Single and paired replacements in a minibinder against enoyl-(acyl carrier protein) reductase

The target was a bacterial enoyl-(acyl carrier protein) reductase, represented by this sequence: MPDYAAAKGAIQAYTYSLAIQLAKRGIRVNGVAPGPIRTPLIVSSFRGEKLARFGHDTLLGRAGEPAEVAPAYVYLASRDARYVTGQFLHINGGSHIGG

The starting binder had 67 residues: GPYLIEFIDGDNIMLIVLDSKEQVELLKEAVKKMPPESEFIKRFKEAVESMDPENFSDGGVTVIRLN

Here is the predicted structure of the unmutated complex.
């Protein structure tokens, strides 16, 4: 689990850095990493069996829907998440395990 | 308050929650210290430096796409 940060792209690494720098200032910094999600782009770009298989490799055996990711944004923005900073929520059907 | 800032990089999203407009300066201070080592970080720094809290609305969301 500990070697994913720099390899996963710039925005995740900067989320960690900003969360560390801003915690004592009362500013929370988090992120969302969706897995395979059936967005309009995916539905319009994939066809036939490729579309039907999209997301089948996840532990839940399917792609997620946009409505299944949206609650993560609402939660992280809310006071219910006031003890959450420096975290990426992986809303991905189990395609990635861990932090 | 609160003010939600969303930075989008491909499919991934960074979310920053500010309780007050004054905290924008704290965010700018933190980002100013980041070395400008790539085009991505240069765009991120520019986006943060250009934020004007006078444009924020209570309970509003500011969305910034980085790529």
């Amino acid at each position: 689990m500990p070697d994913y940060a720099a390899a996963k792209g710039a925005i995740q690494a900067y989320t960690y850095s900003l969360a560390i720098q801003l915690a004592k200032r009362g500013i929370r910094v988090n992120g969302v990493a969706p897995g395979p999600i059936r967005t309009p782009l995916i539905v319009s770009s994939f066809r036939g069996e490729k579309l039907a298989r999209f997301g089948h490799d996840t532990l839940l055996g399917r792609a997620g829907e946009p409505a299944e990711v949206a609650p993560a944004y609402v939660y992280l923005a809310s006071r219910d998440a006031r003890y959450v900073t420096g975290q990426f929520l992986h809303i991905n059907g189990g395609s990635h395990i861990g932090g | 308050g609160p003010y939600l800032i969303e930075f989008i990089d491909g499919d991934n999203i960074m979310l920053i929650v500010l309780d007050s407009k004054e905290q924008v300066e704290l965010l700018k201070e933190a980002v100013k210290k980041m070395p400008p080592e790539s085009e991505f970080i240069k765009r991120f720094k520019e986006a943060v430096e250009s934020m004007d809290p006078e444009n924020f609305s209570d309970g509003g969301v500011t969305v910034i796409r980085l790529n």

Every structure and binding effect described here came from computation rather than measurement.

1. With Ala30→Val, in the binder's first helix, the predicted hold on the target was essentially unchanged. Alanine lay against target Gln21 and Leu22, and valine met the same pair, while binder Leu26 lost contact with target Ile27. There seemed to be room for a branched side chain, but no new partner for it. The starting design remained the template, the best design so far and the basis for the next round.

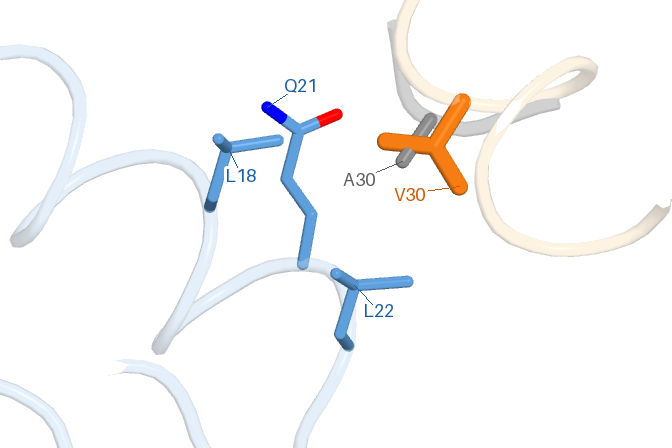
Ala30→Val beside target Leu18, Gln21 and Leu22, with the old side chain gray, the new one orange and target residues blue. The close-ups each come from a single predicted structure, whose polar contacts are dashed; the text counts only contacts that most of the models share.

2. With Met34→Val in place, predicted binding fell. From its loop in the binder, methionine reached both Tyr14 and Leu18 on a target helix, whereas valine reached only Tyr14. Binder Phe44 also took over from Ile41 in contacting that tyrosine. A long, flexible side chain was probably needed to span the two hydrophobic target residues, and the template kept its methionine.

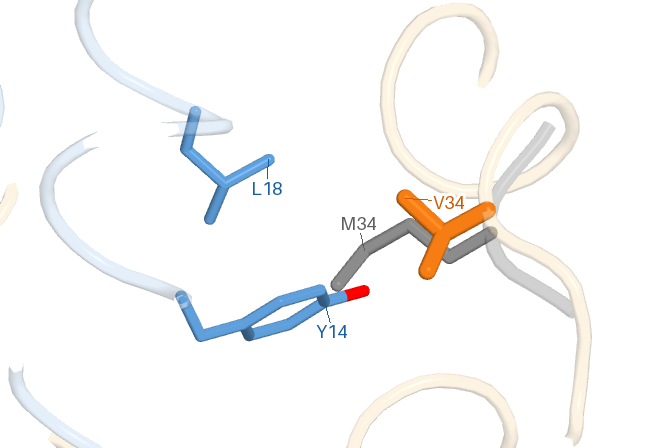
Met34→Val with target Tyr14 and Leu18.

3. When the binder took on Leu15→His, in its second strand, the computed result was a large loss of binding. The backbone hydrogen bond to target Asn30 survived, as did the contact with Tyr73, but histidine left target Leu76 and lay against Gly31 and Val32. Placing a polar ring on this largely nonpolar surface was the likely cost. Leucine stayed.

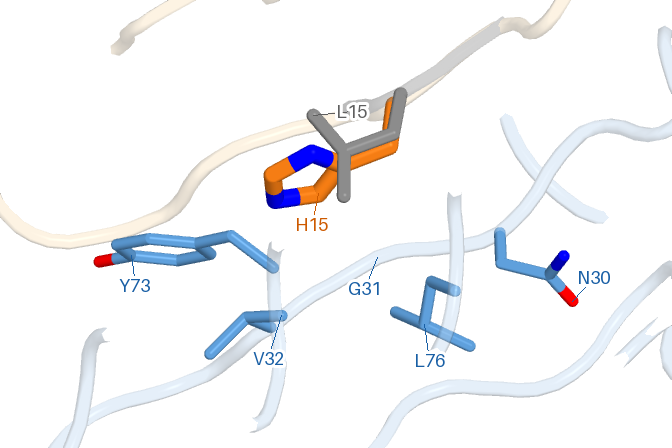
Leu15→His among target Asn30, Gly31, Val32, Tyr73 and Leu76.

4. Checked in silico, Ile13→Val looked like an upgrade. At this second-strand position, both residues formed a backbone hydrogen bond with target Val32 and rested against Tyr73. Elsewhere, binder Leu27 gained contact with target Leu18. Valine kept the branching that suits a strand with one carbon fewer, perhaps letting the binder settle better, though the local contacts offered no clear explanation. This design became the template.

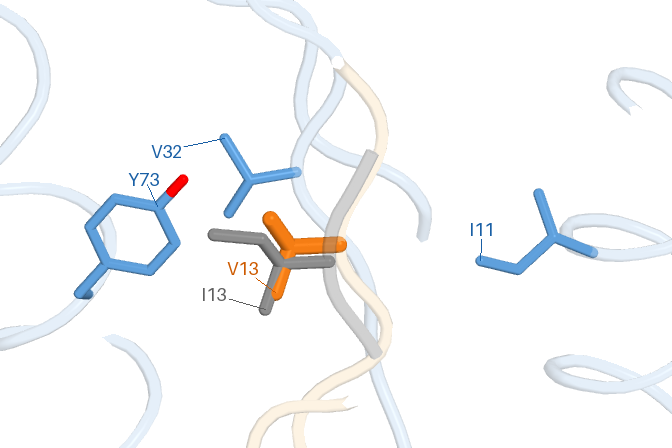
Ile13→Val with target Ile11, Val32 and Tyr73.

5. Given Ala30→Val again, now alongside Val13, the model expected binding to be about the same. Valine once more met only alanine's partners, target Gln21 and Leu22, and this time binder Leu27 lost its contact with target Leu18. Extra bulk at this helix position had brought no evident benefit in either background, and Ala30 stayed.

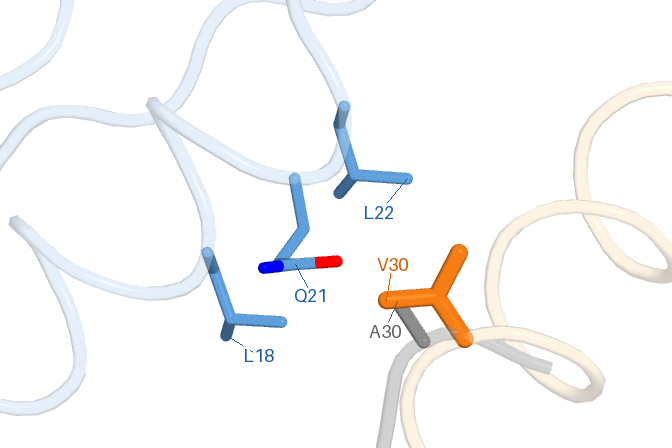
Ala30→Val near target Leu18, Gln21 and Leu22.

6. With Ile8→Arg, in the binder's first strand, the modelled hold on the target hardly changed. Isoleucine had made no consistent contact with the target, and the longer arginine only grazed target Tyr73. The position seemed peripheral enough to accept a charge without profiting from it. The template was unchanged.

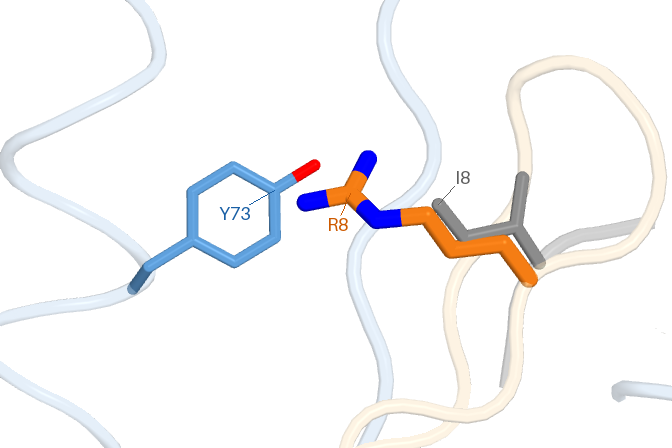
Ile8→Arg with target Tyr73.

7. With Leu27→Pro and Phe40→Ser in place, predicted binding fell sharply. In the template, Leu27 of the first helix touched target Leu18, and Phe40 of the second helix covered target Ala10, Ile11 and Tyr14. The variant could not be placed reliably on the target, so its contacts were unknown. Proline tends to disrupt helices, and serine cannot supply an aromatic ring's hydrophobic surface, so either or both could have been responsible. Neither was kept.

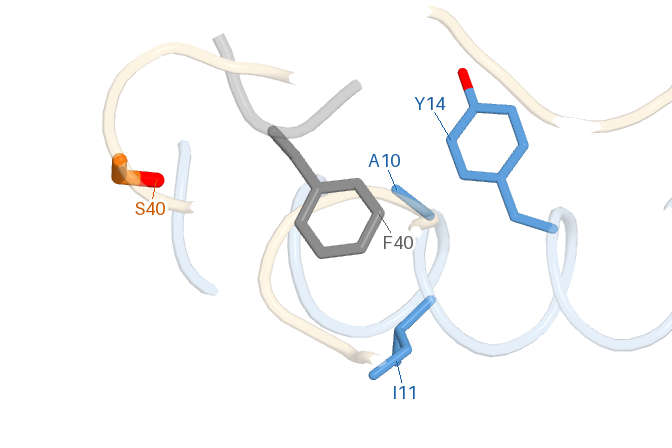
Phe40→Ser, with the variant laid onto the earlier design's pose beside target Ala10, Ile11 and Tyr14.

8. When the binder took on Asp11→Tyr and Leu15→Asn, the predicted result was a loss of binding. At loop position 11, tyrosine brushed target Val32 and Pro34 as aspartate had, adding only a faint touch on Tyr4. Asn15 kept the backbone hydrogen bond to target Asn30 but gave up leucine's packing against Gly31 and Tyr73. That loss was the more plausible cause, although the two replacements were not separated. Both were dropped.

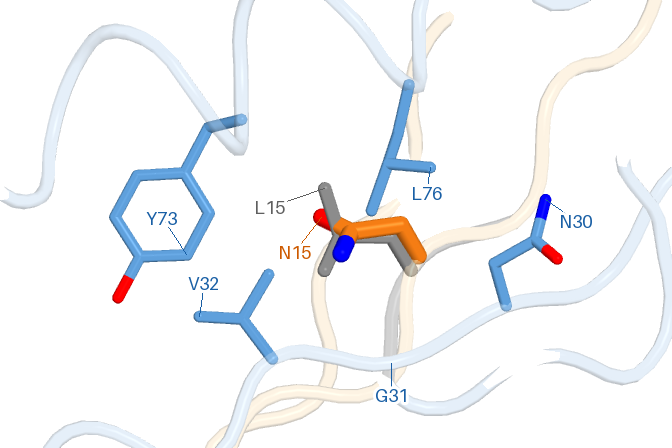
Leu15→Asn among target Asn30, Gly31, Val32, Tyr73 and Leu76.

9. Tested computationally, Ser38→Tyr looked like a wash. Serine, in a binder loop, had no lasting contact with the target, and tyrosine only skimmed target Pro2 and Tyr14. An aromatic ring generally helps when it buries surface, and this one probably buried too little. The template kept Ser38.

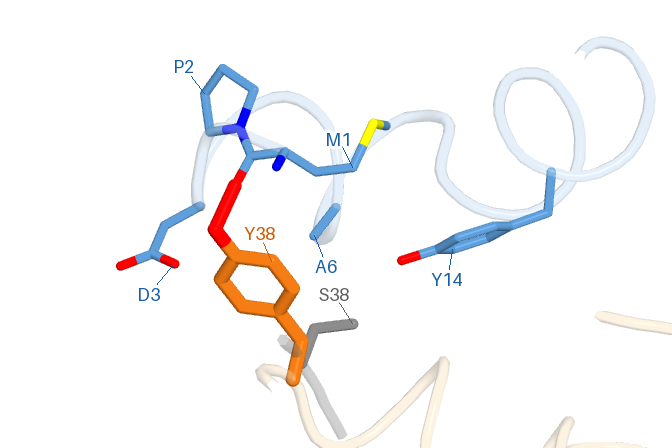
Ser38→Tyr with target Met1, Pro2, Asp3, Ala6 and Tyr14.

10. Given Met14→Trp and Ser38→Asp, the model expected greatly diminished binding and found no dependable arrangement for the complex. Met14 had extended from the binder's second strand into a cluster of target Ile11, Tyr14, Thr15, Leu18 and Val29. A bulky, rigid tryptophan may not have fitted where flexible methionine did. Binder Ser38 had no regular target partner, but an effect of the new charge there could not be excluded. Neither replacement went forward.

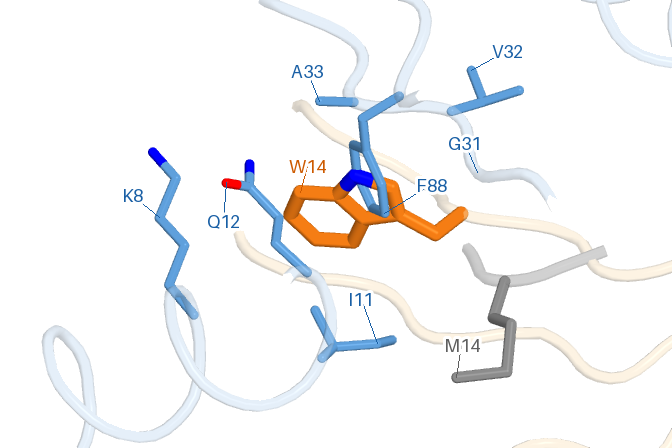
Met14→Trp, with the variant laid onto the earlier design's pose near target residues including Lys8, Ile11, Val32 and Phe88.

11. With Leu4→Ile and Ile41→Gln, the binder's predicted hold on the target tightened. Position 4, in the first strand, still met target Ala77, and position 41, in the second helix, still met target Tyr14. Binder Leu15 gained contact with Ala77, while binder Gln23 lost its hydrogen bond to the backbone of target Arg25. Isoleucine favors strands, and glutamine suits a helix and tolerates exposure to water, so either might have helped. The pair entered the template together.

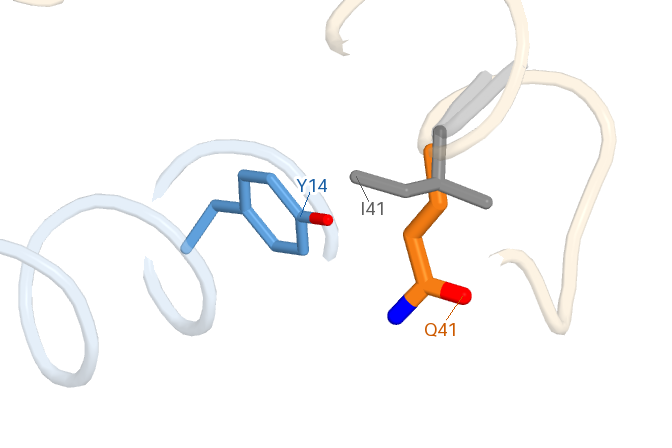
Ile41→Gln with target Tyr14.

12. With Gln23→Glu in place, computed binding stayed level. Both side chains, similar in size and shape, leaned from the binder's first helix onto target Ile27. The added negative charge formed no salt bridge with nearby target Arg25, which may be why it brought no gain. Gln23 was retained.

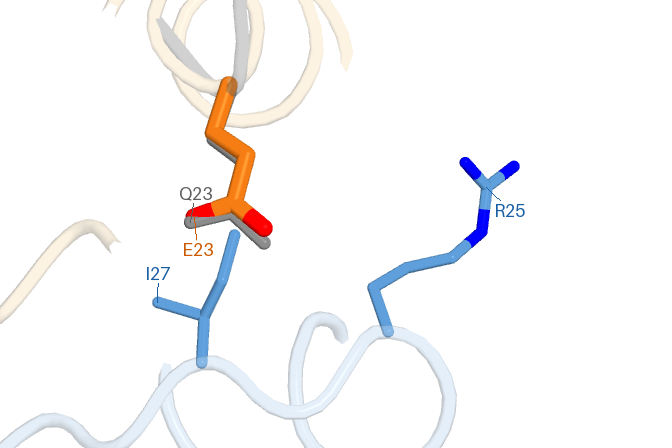
Gln23→Glu with target Arg25 and Ile27.

13. When the binder took on Leu15→Tyr and Asp19→Glu, the modelled result was weaker binding. Tyr15 kept the backbone bond to target Asn30 and the contact with Tyr73, but exchanged Leu76 and Ala77 for Val32. Loop residue 19 grazed target Gly26 in both forms. Elsewhere, binder Asn12 lost target Ala33, and binder Gln23 regained its bond to target Arg25. Tyrosine probably fitted leucine's site poorly, though it was not tested alone. The template stood.

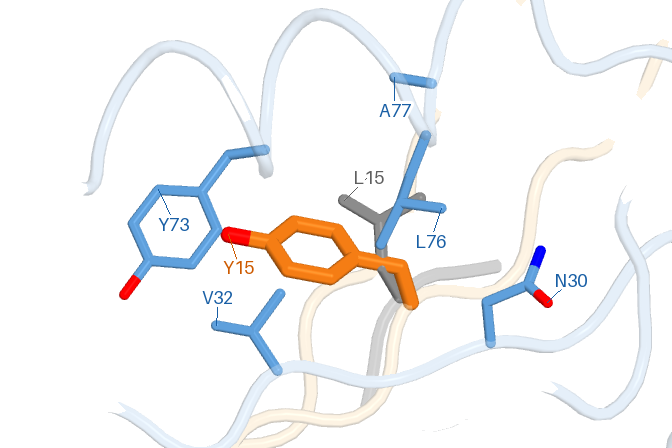
Leu15→Tyr among target Asn30, Val32, Tyr73, Leu76 and Ala77.

14. Checked in silico, Val13→Ile with Gln41→Ile looked like a downgrade. These restored two starting residues, and each position kept its target partners, Val32 and Tyr73 for 13 and Tyr14 for 41. Binder Val31 replaced Leu27 against target Leu18, binder Asn12 reached target Lys8, and binder Gln23 again bonded to target Arg25. The contacts did not readily explain the decline, but Ile4 alone was evidently not enough to preserve the gains. Val13 and Gln41 stayed.

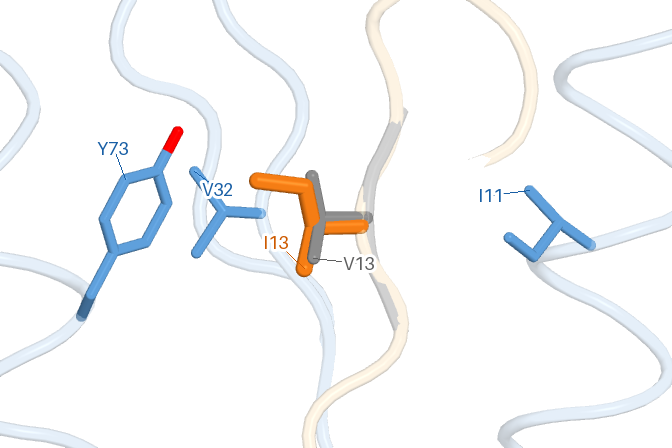
Val13→Ile with target Ile11, Val32 and Tyr73.

15. Given Asp9→Glu, in the binder's first strand, the model expected practically unaltered binding. Both acidic side chains rested against target Ile11. The extra methylene preserved the charge and found no further partner, consistent with the neutral result. Asp9 remained in the template.

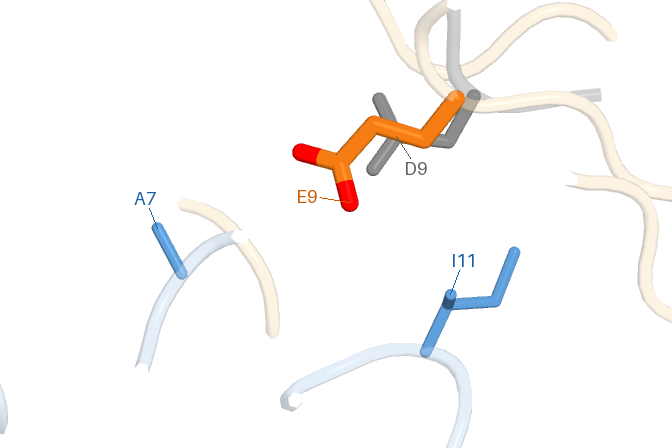
Asp9→Glu with target Ala7 and Ile11.

16. With Phe44→Leu, in the binder's second helix, the predicted hold was much the same. Leucine kept target Leu18 but lost Tyr14. Binder Leu15 also lost target Leu76 and Ala77, and binder Leu26 lost target Ile27. In exchange, binder Gln23 bonded to the backbone of target Gly26, while binder Leu27 and Ala30 reached target Leu22 and Arg25, respectively. The gains and losses may have balanced, and Phe44 was kept.

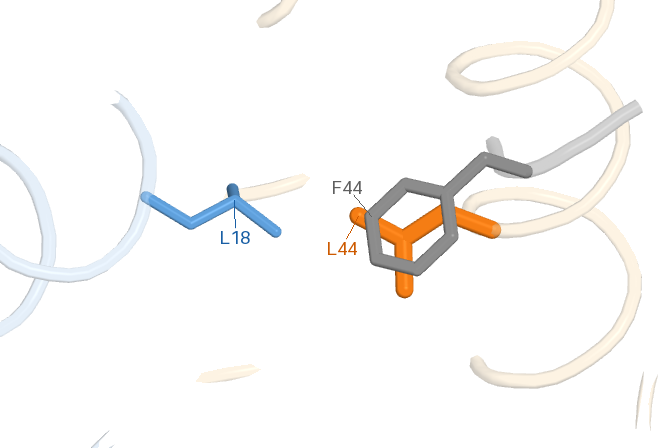
Phe44→Leu beside target Leu18, with the old binder laid onto the new pose.

17. With Glu6→Gln and Asp19→Asn in place, predicted binding stayed level. Position 6, in the first strand, only brushed target Tyr73 either way. In the loop, Asn19 turned a glancing contact with target Gly26 into a hydrogen bond to its backbone. Binder Gln23 regained its bond to target Arg25, while binder Asn12 lost target Phe88. The new bonds may have done little more than replace bonds to water. Neither replacement was adopted.

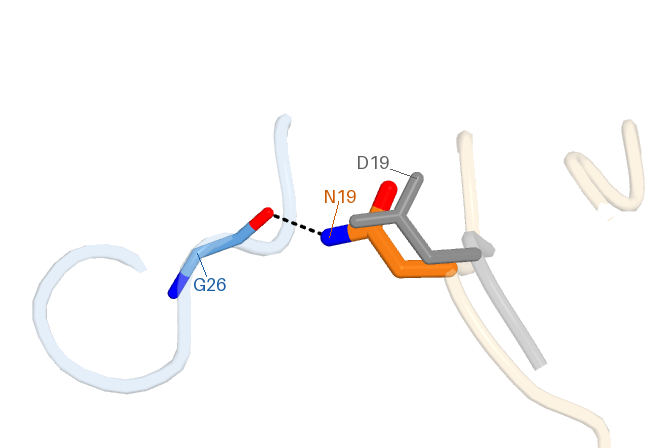
Asp19→Asn with target Gly26.

The best design overall came from round 11 and carried Leu4→Ile, Ile13→Val and Ile41→Gln. It was predicted to bind far better than the starting binder, and its interface was modelled with confidence.

Its sequence was: GPYIIEFIDGDNVMLIVLDSKEQVELLKEAVKKMPPESEFQKRFKEAVESMDPENFSDGGVTVIRLN

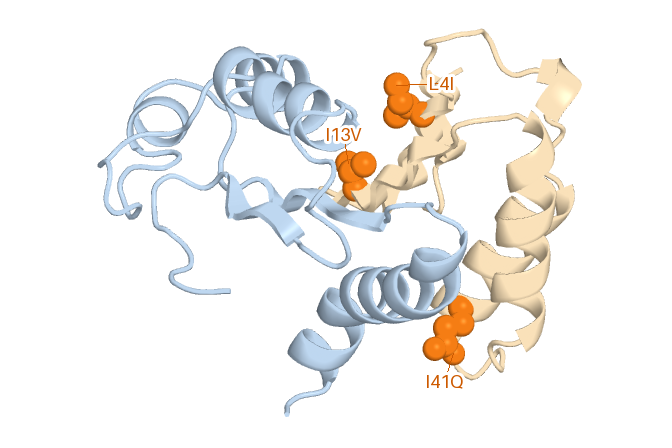
The whole final complex, with the target pale blue, the binder pale orange and the side chains that differ from the start as orange spheres.

For this target, the predictions favored a binder strand paired with the target's backbone, with binder residues 13, 15 and 17 hydrogen-bonded to target Val32, Asn30 and Arg28, respectively. Along that strand they preferred valine to isoleucine at 13, flexible methionine at 14, and leucine at 15, facing target Tyr73, Leu76 and Ala77. A second, largely hydrophobic group of binder residues, Leu27, Met34, Phe40 and Phe44, covered the target helix around Tyr14 and Leu18. Reach appeared to matter at 34, whereas leucine could stand in at 44. Binder Ile4 and Gln41 were favored as a pair.

The predictions argued against histidine at binder position 15 and valine at 34. On the less certain evidence of paired replacements, they also disfavored asparagine or tyrosine at 15, tryptophan at 14, proline at 27 and serine at 40. Peripheral charges, glancing contacts and extra side-chain hydrogen bonds earned little, and the favored designs kept both the strand pairing and the hydrophobic packing around it.